# Substitutions in a minibinder against a Streptococcus suis regulatory protein

A helical phenylalanine, with leucine and isoleucine nearby, marks the binding site on this regulatory protein from Streptococcus suis. The starting minibinder approaches it with two helices and their connecting loop. All structures and reported effects on binding come from computation, not experiment.

Target: MNHLIVREHNSLFKIMFQDIFYISTDQENPRILNIITSDHVYRKYGSLKDIEIEAFLTFTRCHRKFLVNLEKVLSIDKQNRKLIFKNKNIRSIECSRRNFKKVEQIWDSI

Starting binder: QDFREEFLERLARRAREFMRRFYARMREAGGGEDDYDDYDYEGSDYDDYLLERYQRTLIRFRLAYLRVIRRAEAQ

Substituted residues belong to the binder, and their contact partners to the target.

## Trial 1: A12I/Y23F

In the first helix, Ala12 has no steady contact, while Tyr23 lies against target Lys49, Glu52 and Ile53 and hydrogen-bonds to Glu52 and Arg61. The variant scores above the start and is carried forward. Ile12 reaches Leu57, and Phe23 keeps the packing without the hydrogen bonds, suggesting that nonpolar contact matters more here.

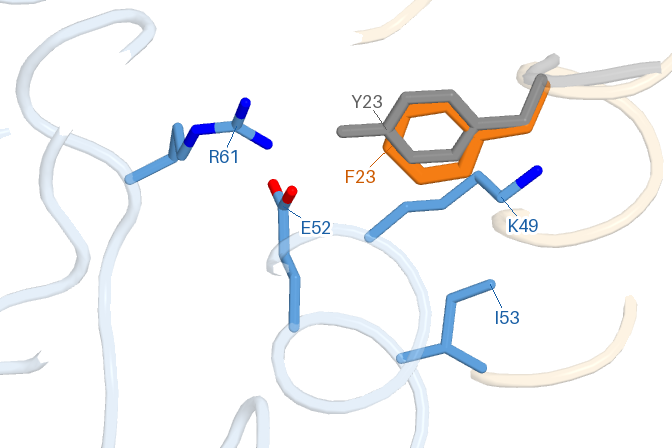
Y23F beside target Lys49, Glu52, Ile53 and Arg61, with the old side chain gray, the new one orange and target residues blue. These views use one predicted model apiece and draw its polar contacts as dashes; some don't hold up in repeat predictions, and the text doesn't count them.

## Trial 2: R20M/D48Q

Arg20, in the first helix, forms a salt bridge with target Glu54; Asp48, in the second, forms one with Arg98. The pair ranks lower than the best design so far and is dropped. Met20 retains contact with Ile53 and Gln48 only grazes Arg98, so lost charge pairing is a plausible cause.

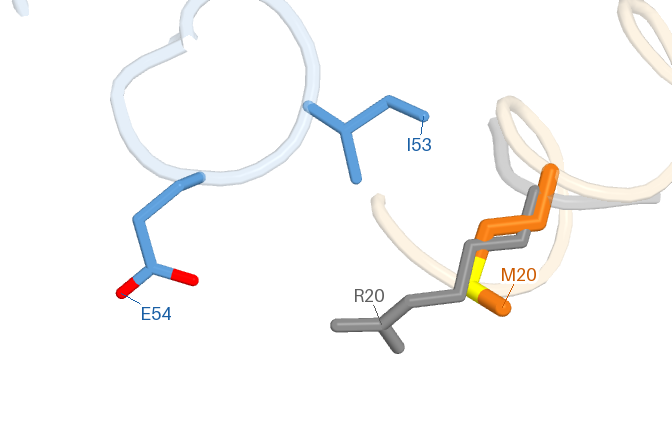
R20M with target Ile53 and Glu54.

## Trial 3: Y39W/D48N/R62A

The backbone of loop residue Tyr39 hydrogen-bonds to target Arg98, Asp48's partner. Second-helix Arg62 hydrogen-bonds to Thr60 and the backbones of Phe56 and Leu57. These substitutions are predicted to destabilize the complex. Trp39 and Asn48 still engage Arg98, but probably cannot offset the missing salt bridge and Arg62 bonds.

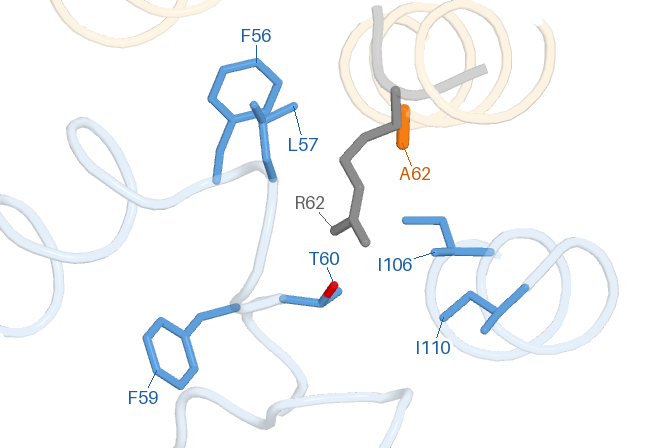
R62A with target Phe56, Leu57, Thr60 and Ile106.

## Trial 4: I12G/D34E/R70L

Ile12 rests on target Leu57, loop residue Asp34 brushes Arg61, and second-helix Arg70 hydrogen-bonds to the Ser109 backbone. The variant scores far below the best design so far. All three contacts disappear, as does binder Arg16's salt bridge. Glycine may be especially costly, removing nonpolar surface and loosening the helix.

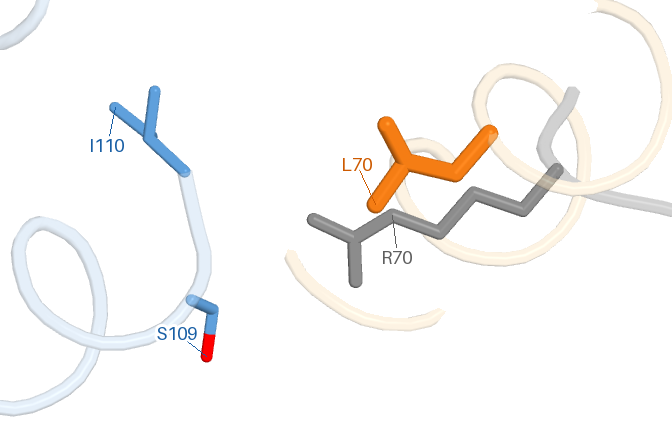
R70L with target Ser109 and Ile110.

## Trial 5: M19I/Q55F

First-helix Met19 spans target Glu52, Ile53 and Phe56. Second-helix Gln55 touches Lys102 and hydrogen-bonds to Asn99 and the Arg98 backbone. By the model, this variant is much less likely to bind. Phe55 trades hydrogen bonds for packing, and Ile19 loses Glu52. A shorter, branched residue may fit position 19 poorly, although the two effects are not separated.

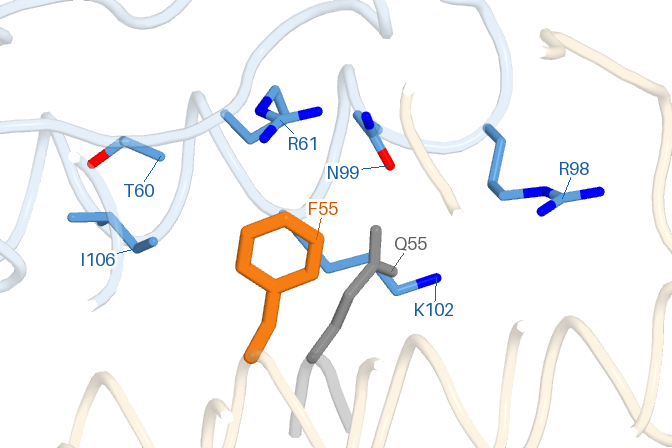
Q55F with target Arg98, Asn99 and Lys102.

## Trial 6: R16H/R70E

First-helix Arg16 contacts target Ile53 and Glu54, forming a salt bridge and a backbone hydrogen bond with the latter. Arg70 bonds to the Ser109 backbone. The variant ranks lower and is set aside. Glu70 makes no steady contact, and His16 engages Ile53 and Phe56 but loses Glu54, perhaps for want of length and charge.

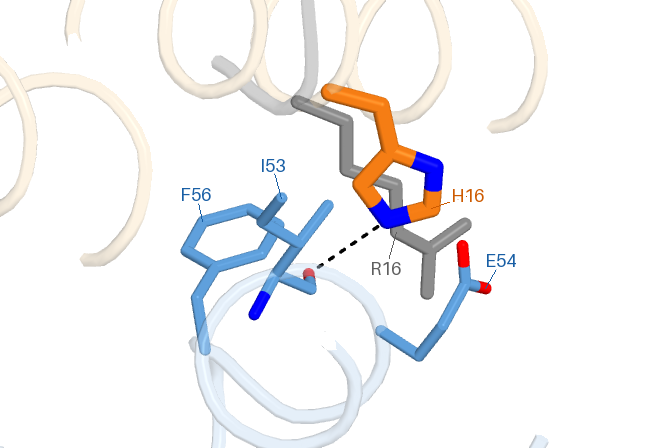
R16H with target Ile53, Glu54 and Phe56.

## Trial 7: M19F/F23Y/L58F

Met19 and Phe23 share target Glu52 and Ile53, while Met19 and second-helix Leu58 both touch Phe56. The combination is predicted to be damaging. Tyr23 regains its hydrogen bonds and Phe58 adds Thr60, Lys102 and Ile106, so the gains do not explain the result. Phe19 loses Glu52, again hinting that flexible methionine fits better.

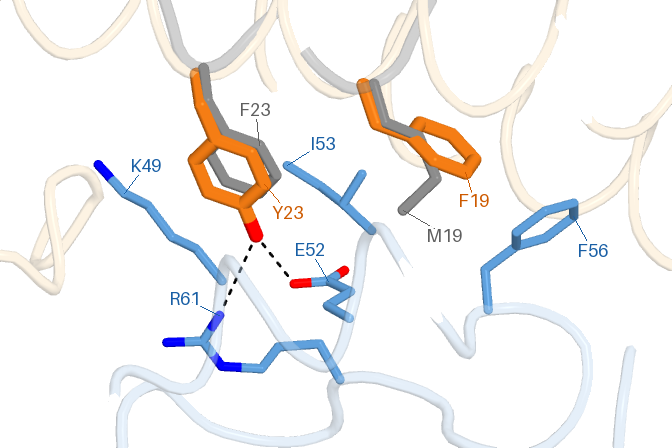
F23Y and M19F with target Lys49, Glu52, Ile53, Phe56 and Arg61.

## Trial 8: M19D/D40E

Met19 covers target Glu52, Ile53 and Phe56, and loop residue Asp40 pairs with Arg97. The variant scores far below the best design so far, and the model cannot place it reliably. A carboxylate at position 19 would face nonpolar side chains and an acid, probably a greater disturbance than lengthening Asp40.

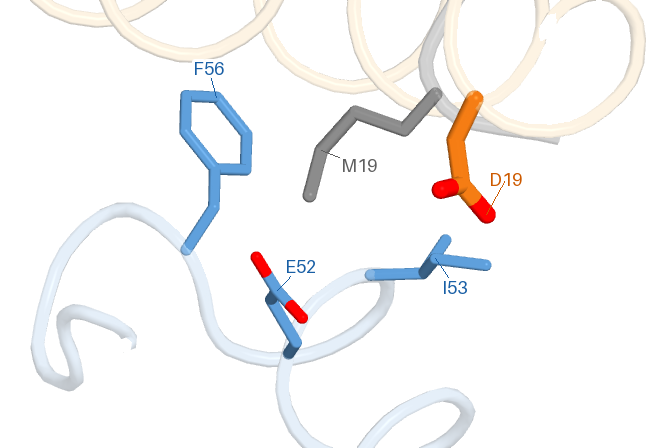
M19D with target Glu52, Ile53 and Phe56, the variant laid onto the earlier design's pose.

## Trial 9: Y39D/Q55F/I59L

Tyr39 and Gln55 both hydrogen-bond to target Arg98, while second-helix Ile59 touches Lys102, Gln105 and Ile106. The set is predicted to stabilize the complex and becomes the best design so far. Phe55 contacts Asn99, Lys102 and Ile106, Leu59 meets Ile106 and Ser109, and Asp39 skims Arg98. Nonpolar cover around Ile106 may help. Phe55's acceptance here points toward M19I as the problem in trial 5, and Arg70's hydrogen bond, now absent, appears dispensable.

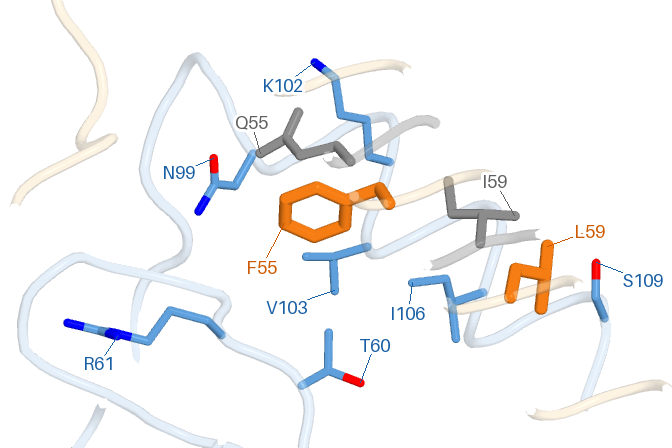
Q55F and I59L with target Asn99, Lys102, Ile106 and Ser109.

## Trial 10: D39E/L59M

Asp39 lightly touches target Arg98, and Leu59 sits against Ile106 and Ser109. The pair ranks lower and is not kept. Glu39 has no steady partner, Met59 keeps only Ile106, and binder Leu66 leaves Ile110, suggesting a looser fit along the second helix.

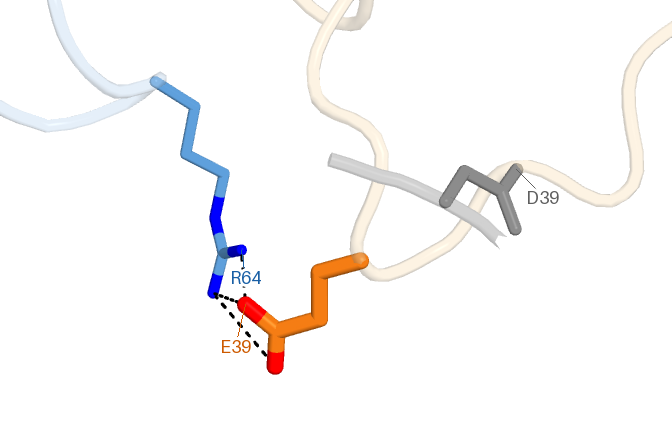
D39E near target Arg64, the old binder laid onto the new pose.

## Trial 11: R16L/R62K/L66M

Arg16 bonds to target Ile53 and Glu54, Arg62 bonds to Leu57 and Thr60, and second-helix Leu66 touches Ile110. The predicted damage is severe, with no dependable docking arrangement. Leucine has no side-chain hydrogen-bond donors and lysine has fewer than arginine, so both helices may lose anchors.

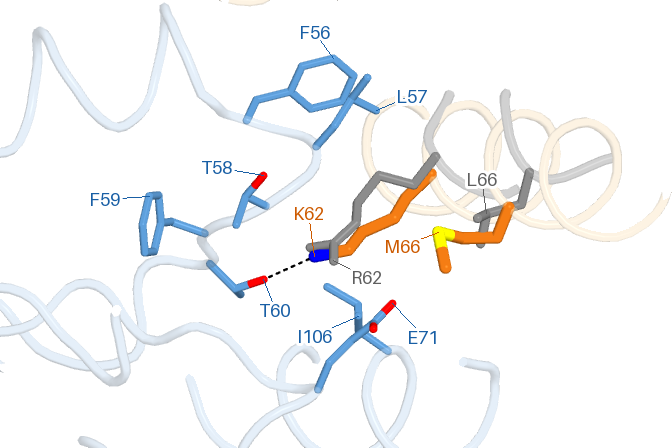
R62K and L66M with target Phe56, Leu57, Thr60 and Ile106.

## Trial 12: F23V/Y36Q/D47S

Phe23 covers target Lys49, Glu52 and Ile53. In the loop, Tyr36 hydrogen-bonds to Glu52 and touches Arg61, while Asp47 grazes Arg98. The variant ranks far lower. Gln36 and Ser47 find hydrogen bonds to Arg64 and Arg98, respectively, but Val23 reaches only Ile53. Removing both rings likely leaves the surface around Glu52 poorly covered.

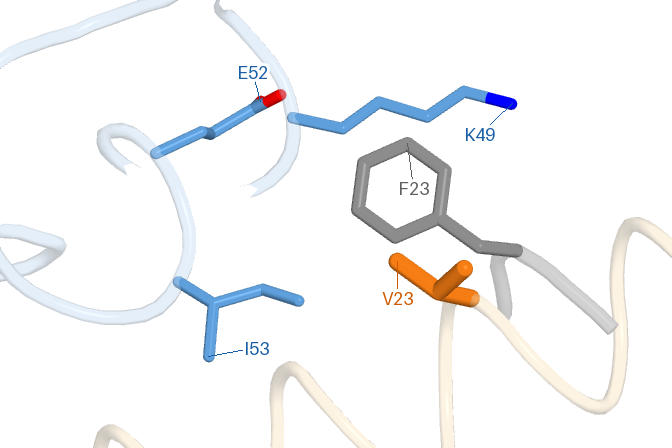
F23V with target Lys49, Glu52 and Ile53.

## Trial 13: D37A/R62I

Loop residue Asp37 lies against target His63 and Arg64, and Arg62 hydrogen-bonds to Thr60 and the Leu57 backbone. The model finds this variant much less likely to bind and leaves its placement uncertain. Isoleucine cannot reproduce arginine's bonds, making R62I the likelier cause.

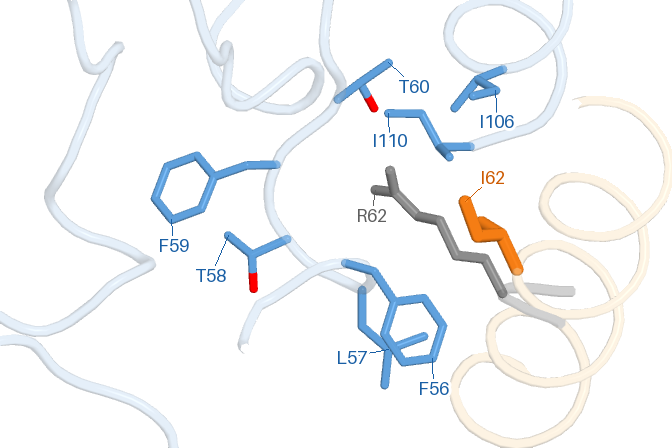
R62I with target Phe56, Leu57, Thr60 and Ile110.

## Trial 14: L58S/R62E

Leu58 makes marginal contact with target Phe56, while Arg62 engages Leu57, Thr60 and Ile110. The pair is predicted to destabilize the complex greatly. Ser58 just reaches Lys102. Glu62 still bonds to Thr60 but loses Leu57, plausibly because a carboxylate cannot donate a hydrogen bond to a backbone carbonyl.

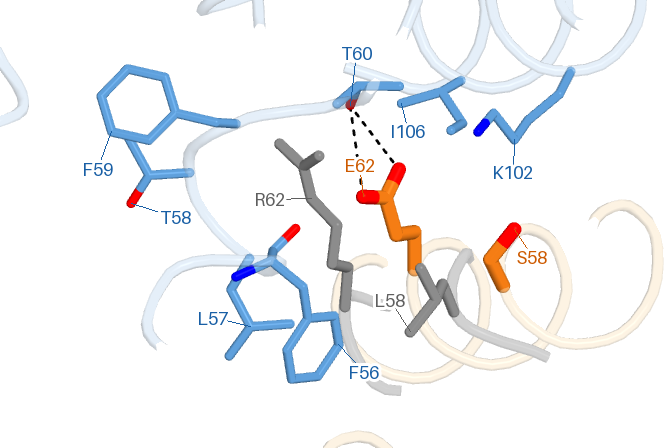
R62E and L58S with target Phe56, Leu57, Thr60 and Lys102.

## Trial 15: A15S/R16L/F23L

Along the first helix, Ala15 touches target Phe56, Arg16 grips Ile53 and Glu54, and Phe23 spans Lys49, Glu52 and Ile53. The variant scores far below the best design so far and yields no trustworthy complex. A hydroxyl beside Phe56, a lost charge and a missing ring could each contribute.

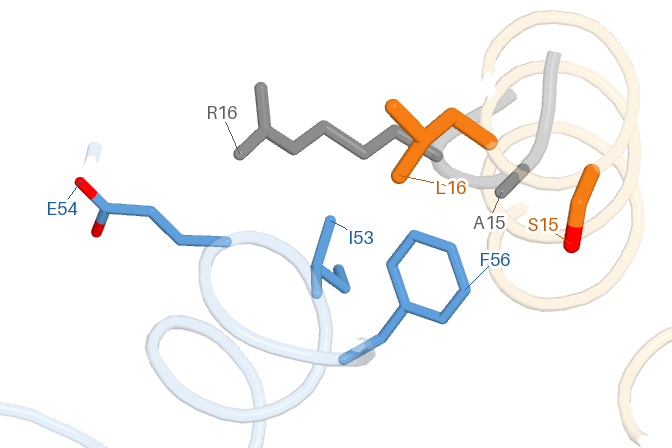
R16L and A15S with target Ile53, Glu54 and Phe56.

## Trial 16: G31V/D37A/Y49R

Loop residue Gly31 and second-helix Tyr49 have no steady contacts, whereas Asp37 touches target His63 and Arg64. The set is predicted to be advantageous and is carried forward. Val31 and Arg49 also lack steady partners. Ala37 keeps both contacts and hydrogen-bonds through its backbone to Arg64 and Ser96, while binder Asp34 and Asp38 settle against Arg64. A better-seated loop is the likely benefit, though no substitution is isolated.

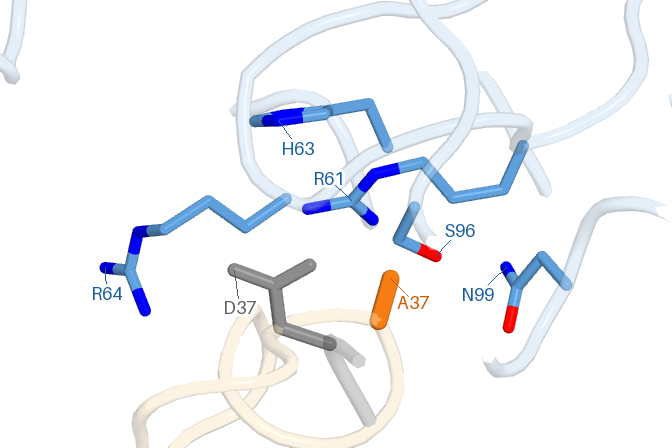
D37A with target Arg61, His63, Arg64 and Ser96.

## Trial 17: R16K/R20E

Arg16 holds target Ile53, Glu54 and Phe56, while Arg20 now only skims Ile53. The pair ranks about level with the best design so far, which is retained. Lys16 loses the backbone hydrogen bonds but preserves the packing and salt bridge, suggesting that a long cation suffices. Glu20 remains peripheral.

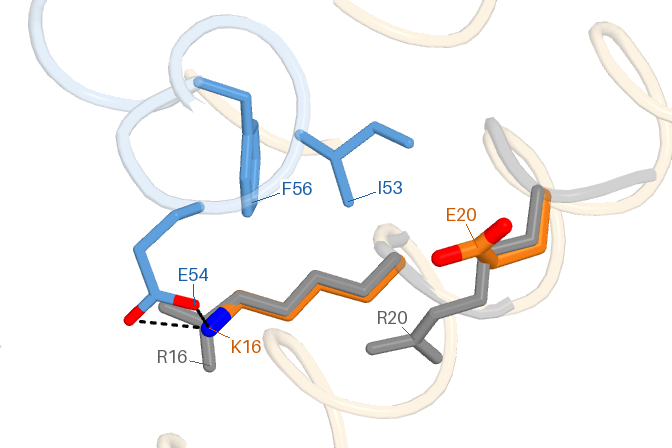
R16K and R20E with target Ile53, Glu54 and Phe56.

## Trial 18: R20E/L51I/L59V

Arg20 grazes target Ile53, second-helix Leu51 touches Arg98 and Lys102, and Leu59 meets Ile106 and Ser109. The substitutions are predicted to be tolerated, with no real gain, and are not adopted. Glu20 rests on Ile53, Ile51 keeps Arg98, and Val59 contacts Lys102, Gln105 and Ile106. Gains and losses appear to balance.

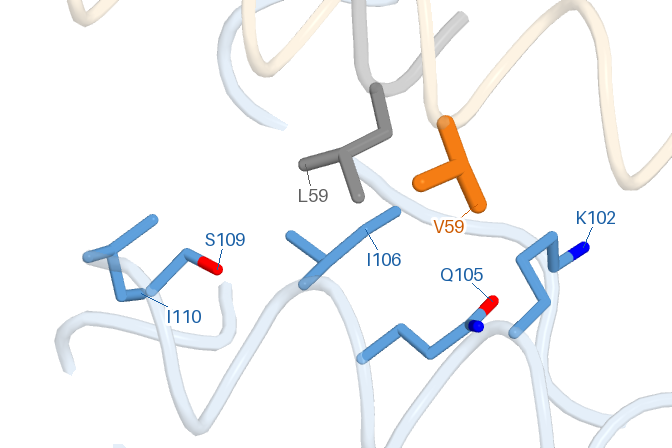
L59V with target Lys102, Gln105, Ile106 and Ser109.

## The final design

The overall best comes from trial 16 and carries A12I/Y23F/G31V/D37A/Y39D/Y49R/Q55F/I59L. It scores far above the start, with a confidently predicted interface.

Final binder: QDFREEFLERLIRRAREFMRRFFARMREAGVGEDDYADDDYEGSDYDDRLLERYFRTLLRFRLAYLRVIRRAEAQ

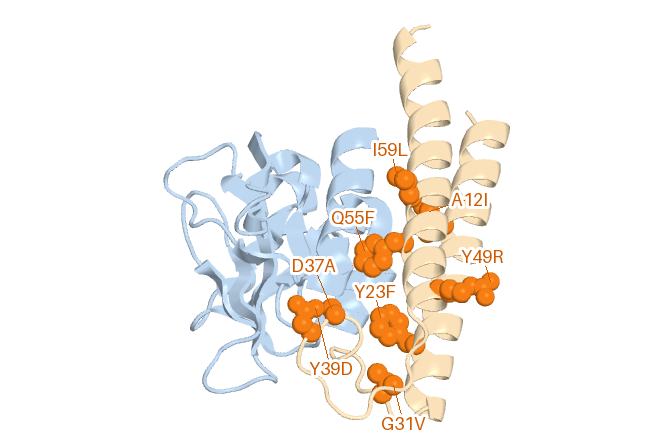
The final complex, with the target pale blue, the binder pale orange and side chains differing from the start as orange spheres.

## What the predictions favor

Against target Ile53, Phe56 and Leu57, the predictions favor nonpolar binder residues: Ile12, small Ala15, flexible Met19 and aromatic Phe23. Position 16 suits arginine or lysine, paired with target Glu54.

On the second helix, Arg62 appears central, hydrogen-bonding to target Thr60 and the Leu57 backbone; every variant replacing it ranks lower. Binder Phe55 and a branched aliphatic residue at 59 cover target Ile106, while binder Asp48 pairs with target Arg98. The loop suits acidic residues facing target Arg61, Arg64 and Arg97, alongside binder Tyr36 and Ala37. Binder position 20 appears permissive in the final design.

The predictions argue against glycine at binder position 12, replacing Met19, shrinking Phe23, and removing the charge at 16 or 48. These preferences remain inferences, since every trial combines substitutions.